Q: What is the starting design, and how does it sit on its target?
Target, the copper chaperone PCu(A)C from Methylobacterium: MRQTKTTLLALTLALIAGGTGAPRAADYVVGALQIAHPWAPATPEGAKVAPGYLTITNTGREADRLISGSFVDAGHVEIVTGGGKATQAIAGGLVIAPGETVTLGPAGPHLMFTGLIGPLERGNTAQSILRFEKAGPIVLEFAIEGGGQKSGGRRGR
Starting 92-residue minibinder: PTAREMAEEILKVLKEIREELDTTDLSDEEMREKIERIESLIYEFLEKFPSEFYKPLLMETIKETREIKDPKKGLKHILRMSNIVFTEAYNA

Backbone model:
Amino acid sequence: MRQTKTTLLALTLALIAGGTGAPRAADYVVGALQIAHPWAPATPEGAKVAPGYLTITNTGREADRLISGSFVDAGHVEIVTGGGKATQAIAGGLVIAPGETVTLGPAGPHLMFTGLIGPLERGNTAQSILRFEKAGPIVLEFAIEGGGQKSGGRRGR
Amino acid sequence: PTAREMAEEILKVLKEIREELDTTDLSDEEMREKIERIESLIYEFLEKFPSEFYKPLLMETIKETREIKDPKKGLKHILRMSNIVFTEAYNA
């Protein structure tokens, strides 16, 4: 039985451009949007929330907006900004201007998975559907990485 | 009913089943019955709303669930995967 790993060969040709760790522009494409490295930190047993991170590049001529999502191990997905106790939902969703790259990471806007059904275990992946106002919905896999580290809670960093 | 309204009703059933799984010692037969109930809801949704986006996701979910021999793992799988798709349909 032939594996479908032939897709990896096509991606290998794209890697010619890479001289830095993750040279790839996108893991996913939806409309004019490129999405890279969806990931979430692992959570301990009993955690009720977890952040979600990714990078979005808008290669189109029109703004788009991340308006909603779903996550396989959560009851709700919110799009938030701020850190710690200052966390706030982004009213109307997250705008990605034409030509803009928006990094959803610990220090900026990000997803918040709430109502976690169970722990996010390191090494696993978890499926999500994100909906963009113009590009529409896309299925993504979030890599579950690290764990136990709190954004903004580190000493003086 | 609209797709959003039907998705909302299905999500309520999924939540009830998940809570029951978490709080009750369900038999294998009871868990298989709940899997079949969720599959029936999926078929009803797709009959009314044959979406090019939802149909392949939900049909793959049913296929994957039928390949899982442990009924508890199967029920958890179909609950998890159905939740993601019907939450999207509700948000759309």

A: Binder helix 4 lies across target strands around Ser70 and Ile129, while binder Phe53 and Leu57 reach target Val139. All structures and outcomes here are computed, and only experiments could confirm them.

Q: The first trial is p.Lys55Glu + p.Asn91Tyr. Lys55 has no steady contact; Asn91 touches target Ser68 and hydrogen-bonds to the Gly69 backbone. What happens?

A: The modelled interface improves, and this becomes the parent sequence. Tyr91 rests against target His76, and binder Asn83 gains a hydrogen bond to the target's Val72 backbone. Glu55 stays uninvolved, but neither mutation is isolated.

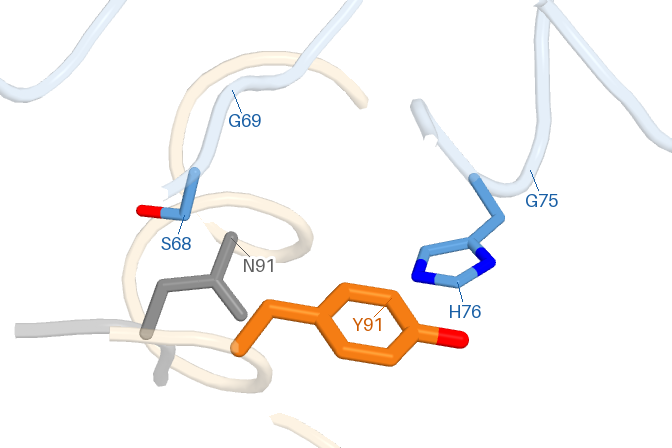
Here p.Asn91Tyr appears near target Ser68, Gly69 and His76, with the old side chain gray, the new orange and target residues blue. Dashes in these pictures mark polar contacts in a single prediction; the description keeps to bonds found in a majority of the models.

Q: Next is p.Arg18Glu + p.Ile84Val + p.Thr87Ser + p.Tyr91Met. The old residues touch, respectively, target Ile117, the patch around Ser70 and Ile129, Ser70, and His76.

A: The set is predicted to be harmless, without gain, so the parent sequence stays. Val84 trades target Gln127 for Phe71, Ser87 only grazes Ser70, and Met91 covers Ser68 through Ser70, perhaps compensating.

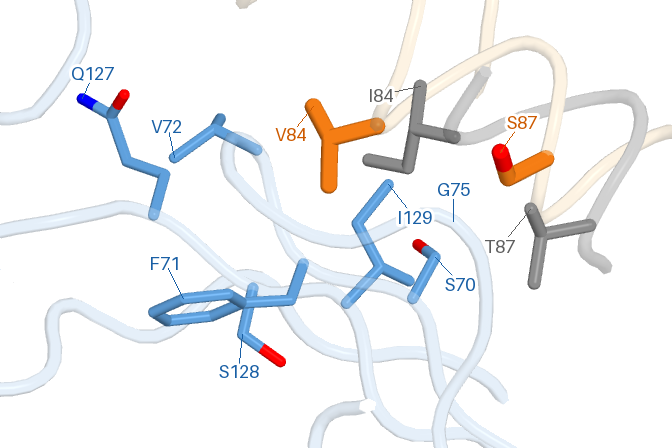
Mutations p.Ile84Val + p.Thr87Ser beside target Ser70, Phe71 and Ile129.

Q: What about p.Pro56Arg, at a helix 3 position without lasting target contact?

A: It is disfavored by the calculation. Arg56 makes no steady contact either, but the binder shifts: its Tyr54 gains a hydrogen bond to target Arg131, while its Asn83 loses those to target Val72 and Ala74. The rigid proline may help position the binder.

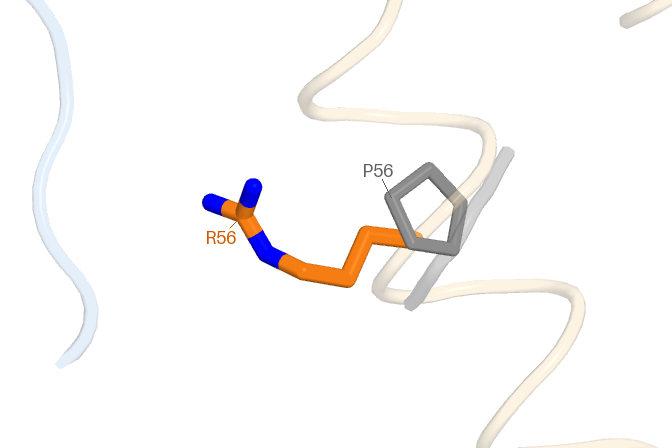
Mutation p.Pro56Arg, with no target residue close enough to draw.

Q: Binder loop residue Phe53 lies against target Ile129, Pro137 and Val139. How does p.Phe53Met fare?

A: It gives a poorer predicted binder. Met53 misses Val139, suggesting that a broad ring covers this hydrophobic patch better than a slender chain.

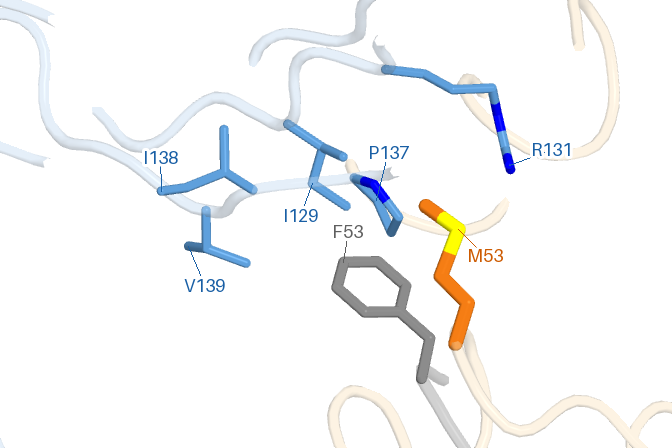
Mutation p.Phe53Met near target Ile129, Pro137 and Val139.

Q: And p.Phe53Thr + p.Glu88Ile? Phe53 covers that same patch; Glu88 touches target Ile129 and forms a salt bridge with Arg131.

A: The modelled interface deteriorates sharply, and no reliable placement emerges. Losing the ring, the charge or both could be responsible.

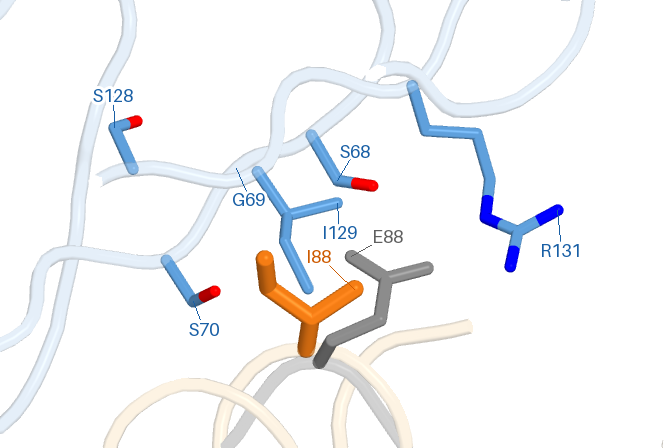
Mutation p.Glu88Ile, overlaid on the parent's pose near target Ile129 and Arg131.

Q: In the parent sequence, Met81 just brushes target Val72 and Gln127. What does p.Met81Tyr do?

A: It is predicted to be helpful and is carried forward. Tyr81 settles against both and reaches target Arg2, so the ring probably fills space that methionine leaves open.

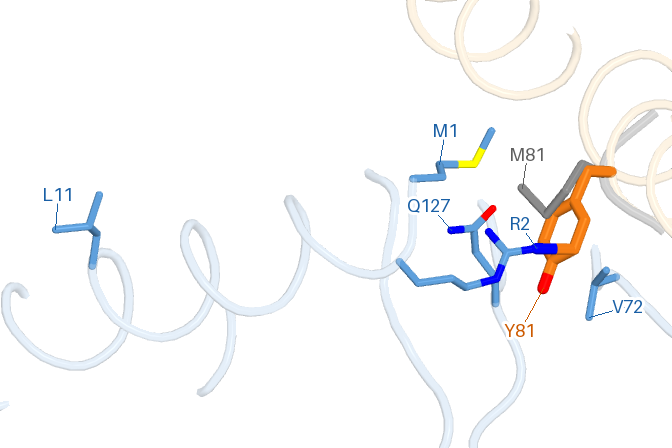
Mutation p.Met81Tyr among target Arg2, Val72 and Gln127.

Q: Now p.Arg18Lys + p.Arg80Leu + p.Tyr81Phe + p.Ala92Ile. Arg18 touches target Ile117, Arg80 meets Val72 and pairs with Asp73, Tyr81 contacts Arg2, Val72 and Gln127, and Ala92 skims Ser68 and Arg131.

A: This is a far poorer predicted binder, with no dependable pose. Leucine cannot form the salt bridge to target Asp73, a plausible cause, though any of the mutations could contribute.

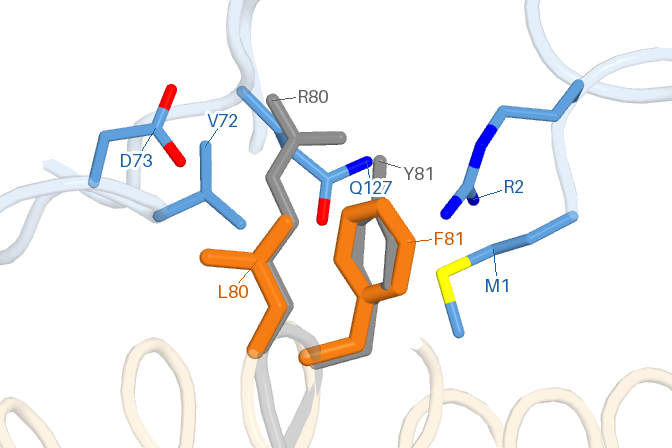
Mutations p.Arg80Leu + p.Tyr81Phe, overlaid on the parent's pose near target Val72, Asp73 and Gln127.

Q: What of p.Arg80Val + p.Glu88Gln, where the old residues form salt bridges with target Asp73 and Arg131, respectively?

A: The calculation strongly disfavors the pair and cannot place the binder with confidence. Both charges vanish, which likely removes anchors along helix 4, though their separate importance is unresolved.

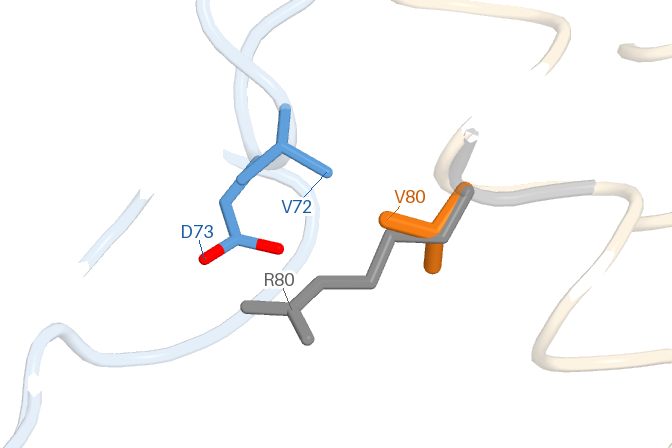
Mutation p.Arg80Val, overlaid on the parent's pose beside target Val72 and Asp73.

Q: Consider p.Glu60Lys + p.Ile84Met + p.Glu88Asp + p.Tyr91Asn. Glu60 has no steady partner, Ile84 spans target Ser70–Val72 and Gln127–Ile129, Glu88 meets Ile129 and Arg131, and Tyr91 touches His76.

A: The combination is favored by the calculation and becomes the parent sequence. Met84 keeps the same partners, Asp88 retains the salt bridge while nestling against target Arg131, and the restored Asn91 bonds to Gly69 again. Lys60 has no steady contact. The pose shifts, and binder Tyr54 hydrogen-bonds to target Arg131. A snugger fit there may help, but no single mutation can be credited.

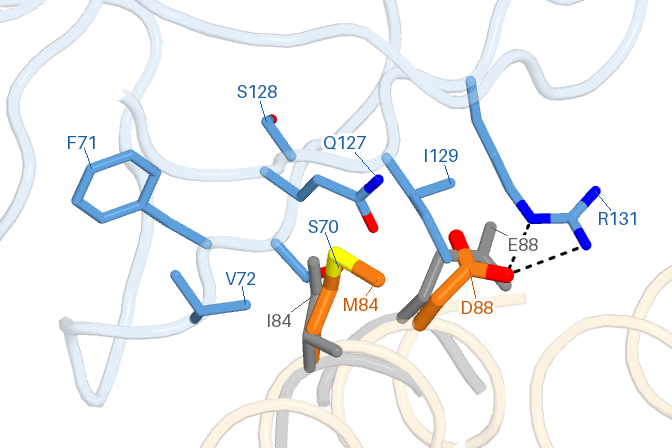
Mutations p.Ile84Met + p.Glu88Asp against target Ser70, Ile129 and Arg131.

Q: Then comes p.Lys73Arg + p.Arg80Lys + p.Asn83Asp + p.Asp88Asn. Lys73 lacks steady contact, Arg80 and Asp88 hold the salt bridges, and Asn83 hydrogen-bonds to the target backbone at Phe71, Val72 and Ala74.

A: These are predicted to be very harmful. Lys80 keeps its bridge, but Asn88 offers target Arg131 only a hydrogen bond, and Asp83 disengages, perhaps because it lacks asparagine's hydrogen-bond donor. The binder shifts, losing contacts including those to target Ile117 and Gly69.

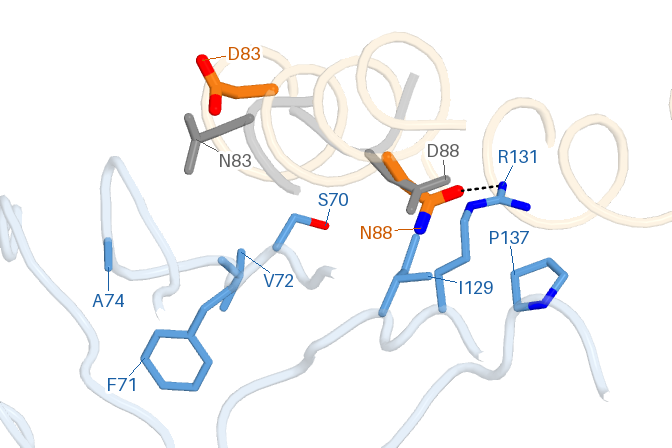
Mutations p.Asn83Asp + p.Asp88Asn near target Phe71, Val72, Ala74 and Arg131.

Q: How about p.Asp70Phe + p.Lys72Arg + p.Lys76Ala + p.Ala92Leu? Binder Asp70 has no steady contact, both lysines graze target Arg157, and Ala92 touches Arg131.

A: The modelled interface is about as good, and the parent sequence stands. Only Leu92 keeps a target contact, still with Arg131, so these positions seem peripheral.

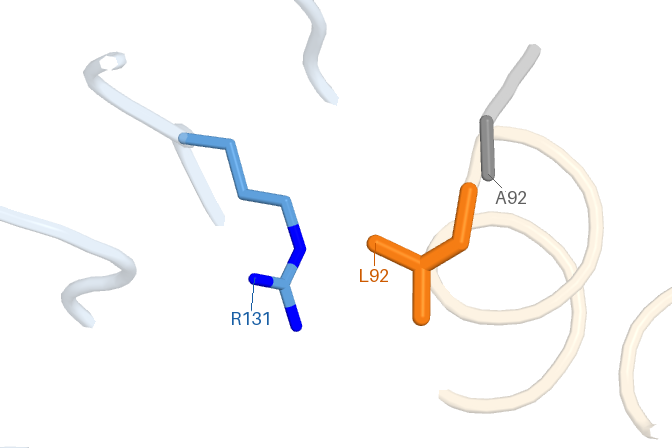
Mutation p.Ala92Leu beside target Arg131.

Q: Take p.Phe53Met + p.Asn83Tyr + p.Thr87Leu + p.Ala92Tyr. Phe53 covers target Ile129 and Pro137–Val139, Asn83 makes its backbone bonds, Thr87 touches Ser70, and Ala92 meets Arg131.

A: Together they make a much poorer predicted binder. Met53 loses target Ile138 and Val139, and Tyr83 swaps its hydrogen bonds for contact with Gly75. Leu87 and Tyr92 keep their partners, though binder Asn91 leaves target Ser68. The losses at 53 and 83 probably add up.

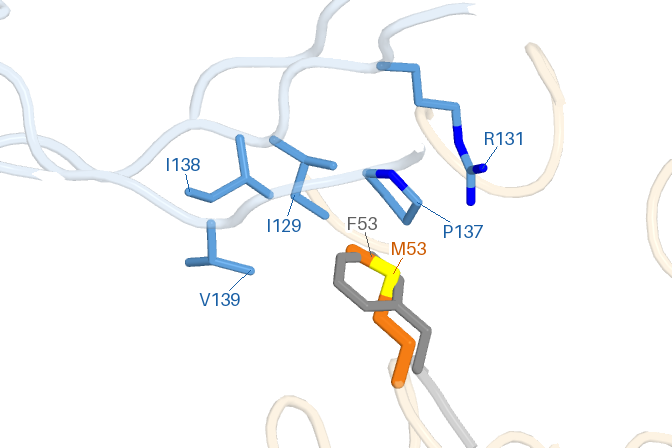
Mutation p.Phe53Met facing target Ile129, Pro137, Ile138 and Val139.

Q: Asn91 touches target Ser68 and bonds to the Gly69 backbone. What follows from p.Asn91Asp?

A: It is predicted to be harmless, but is not kept. Asp91 only brushes those residues, and binder Asp88 sits less snugly against target Arg131. The lost hydrogen bond seems dispensable.

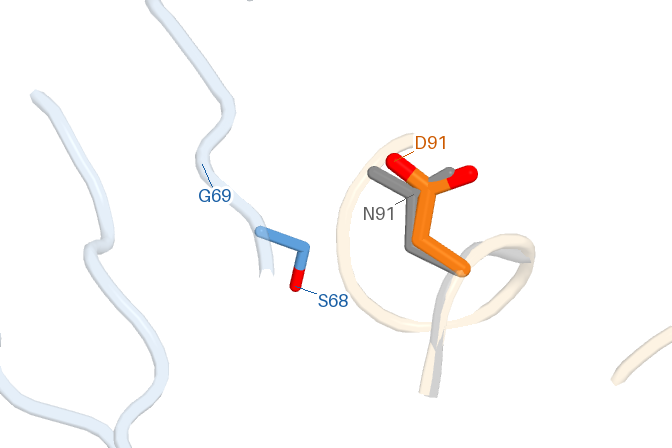
Mutation p.Asn91Asp near target Ser68 and Gly69.

Q: And p.Tyr54Val, given that Tyr54 hydrogen-bonds to target Arg131?

A: The calculation is essentially indifferent, so tyrosine stays. Val54 has no steady contact, suggesting that this bond adds little.

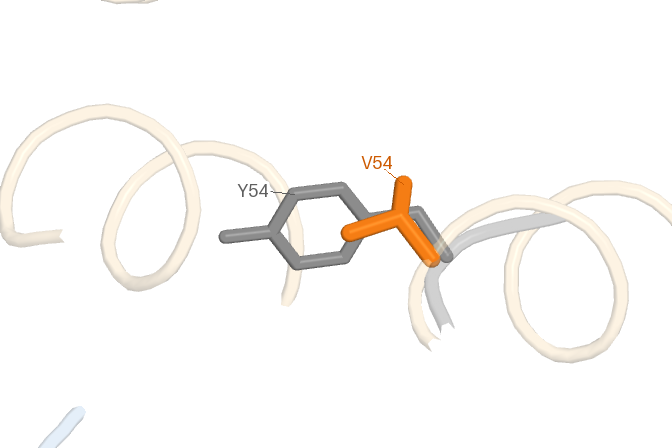
Mutation p.Tyr54Val, with the old binder overlaid on the new pose and no target residue close enough to draw.

Q: Leu57 rests on target Val139. What about p.Leu57Met?

A: The modelled interface holds level, leaving the parent sequence unchanged. Met57 also reaches target Ile129, but binder Asn83 loses its bond to target Val72; the effects may cancel.

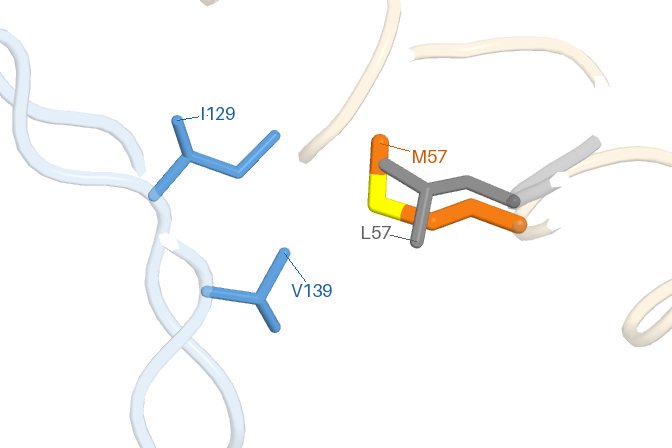
Mutation p.Leu57Met beside target Ile129 and Val139.

Q: Which design is best overall?

A: The one carrying p.Lys55Glu + p.Glu60Lys + p.Met81Tyr + p.Ile84Met + p.Glu88Asp. It is a far better predicted binder than the start, with a confidently modelled interface.
Final sequence: PTAREMAEEILKVLKEIREELDTTDLSDEEMREKIERIESLIYEFLEKFPSEFYEPLLMKTIKETREIKDPKKGLKHILRYSNMVFTDAYNA

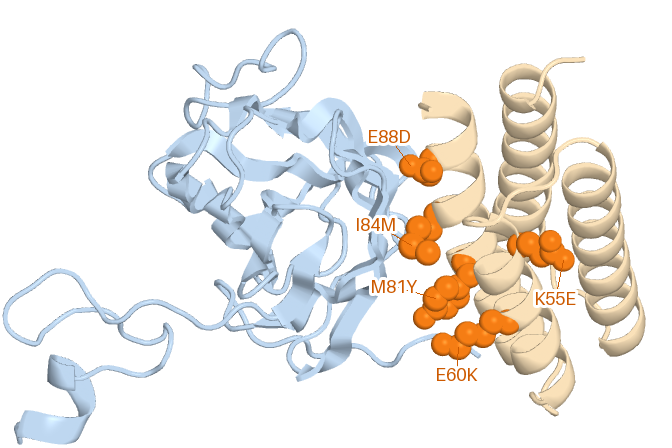
The final complex, with the target pale blue, the binder pale orange and side chains that differ from the start as orange spheres.

Q: What does this target want from a binder?

A: The predictions favor phenylalanine at binder position 53 over target Ile129, Pro137 and Val139, tyrosine at 81 against Val72 and Gln127, and a hydrophobic residue at 84 spanning the strands at Ser70 and Ile129. They also favor a positive charge at 80 for target Asp73, an acid at 88 for Arg131, and asparagine at 83 for the target backbone, though that evidence comes from combined mutations. Binder positions 54, 57 and 91 tolerate some change. The predictions argue against trimming Phe53, putting arginine in place of Pro56, neutralizing the salt bridges or giving up the hydrogen bonds of Asn83.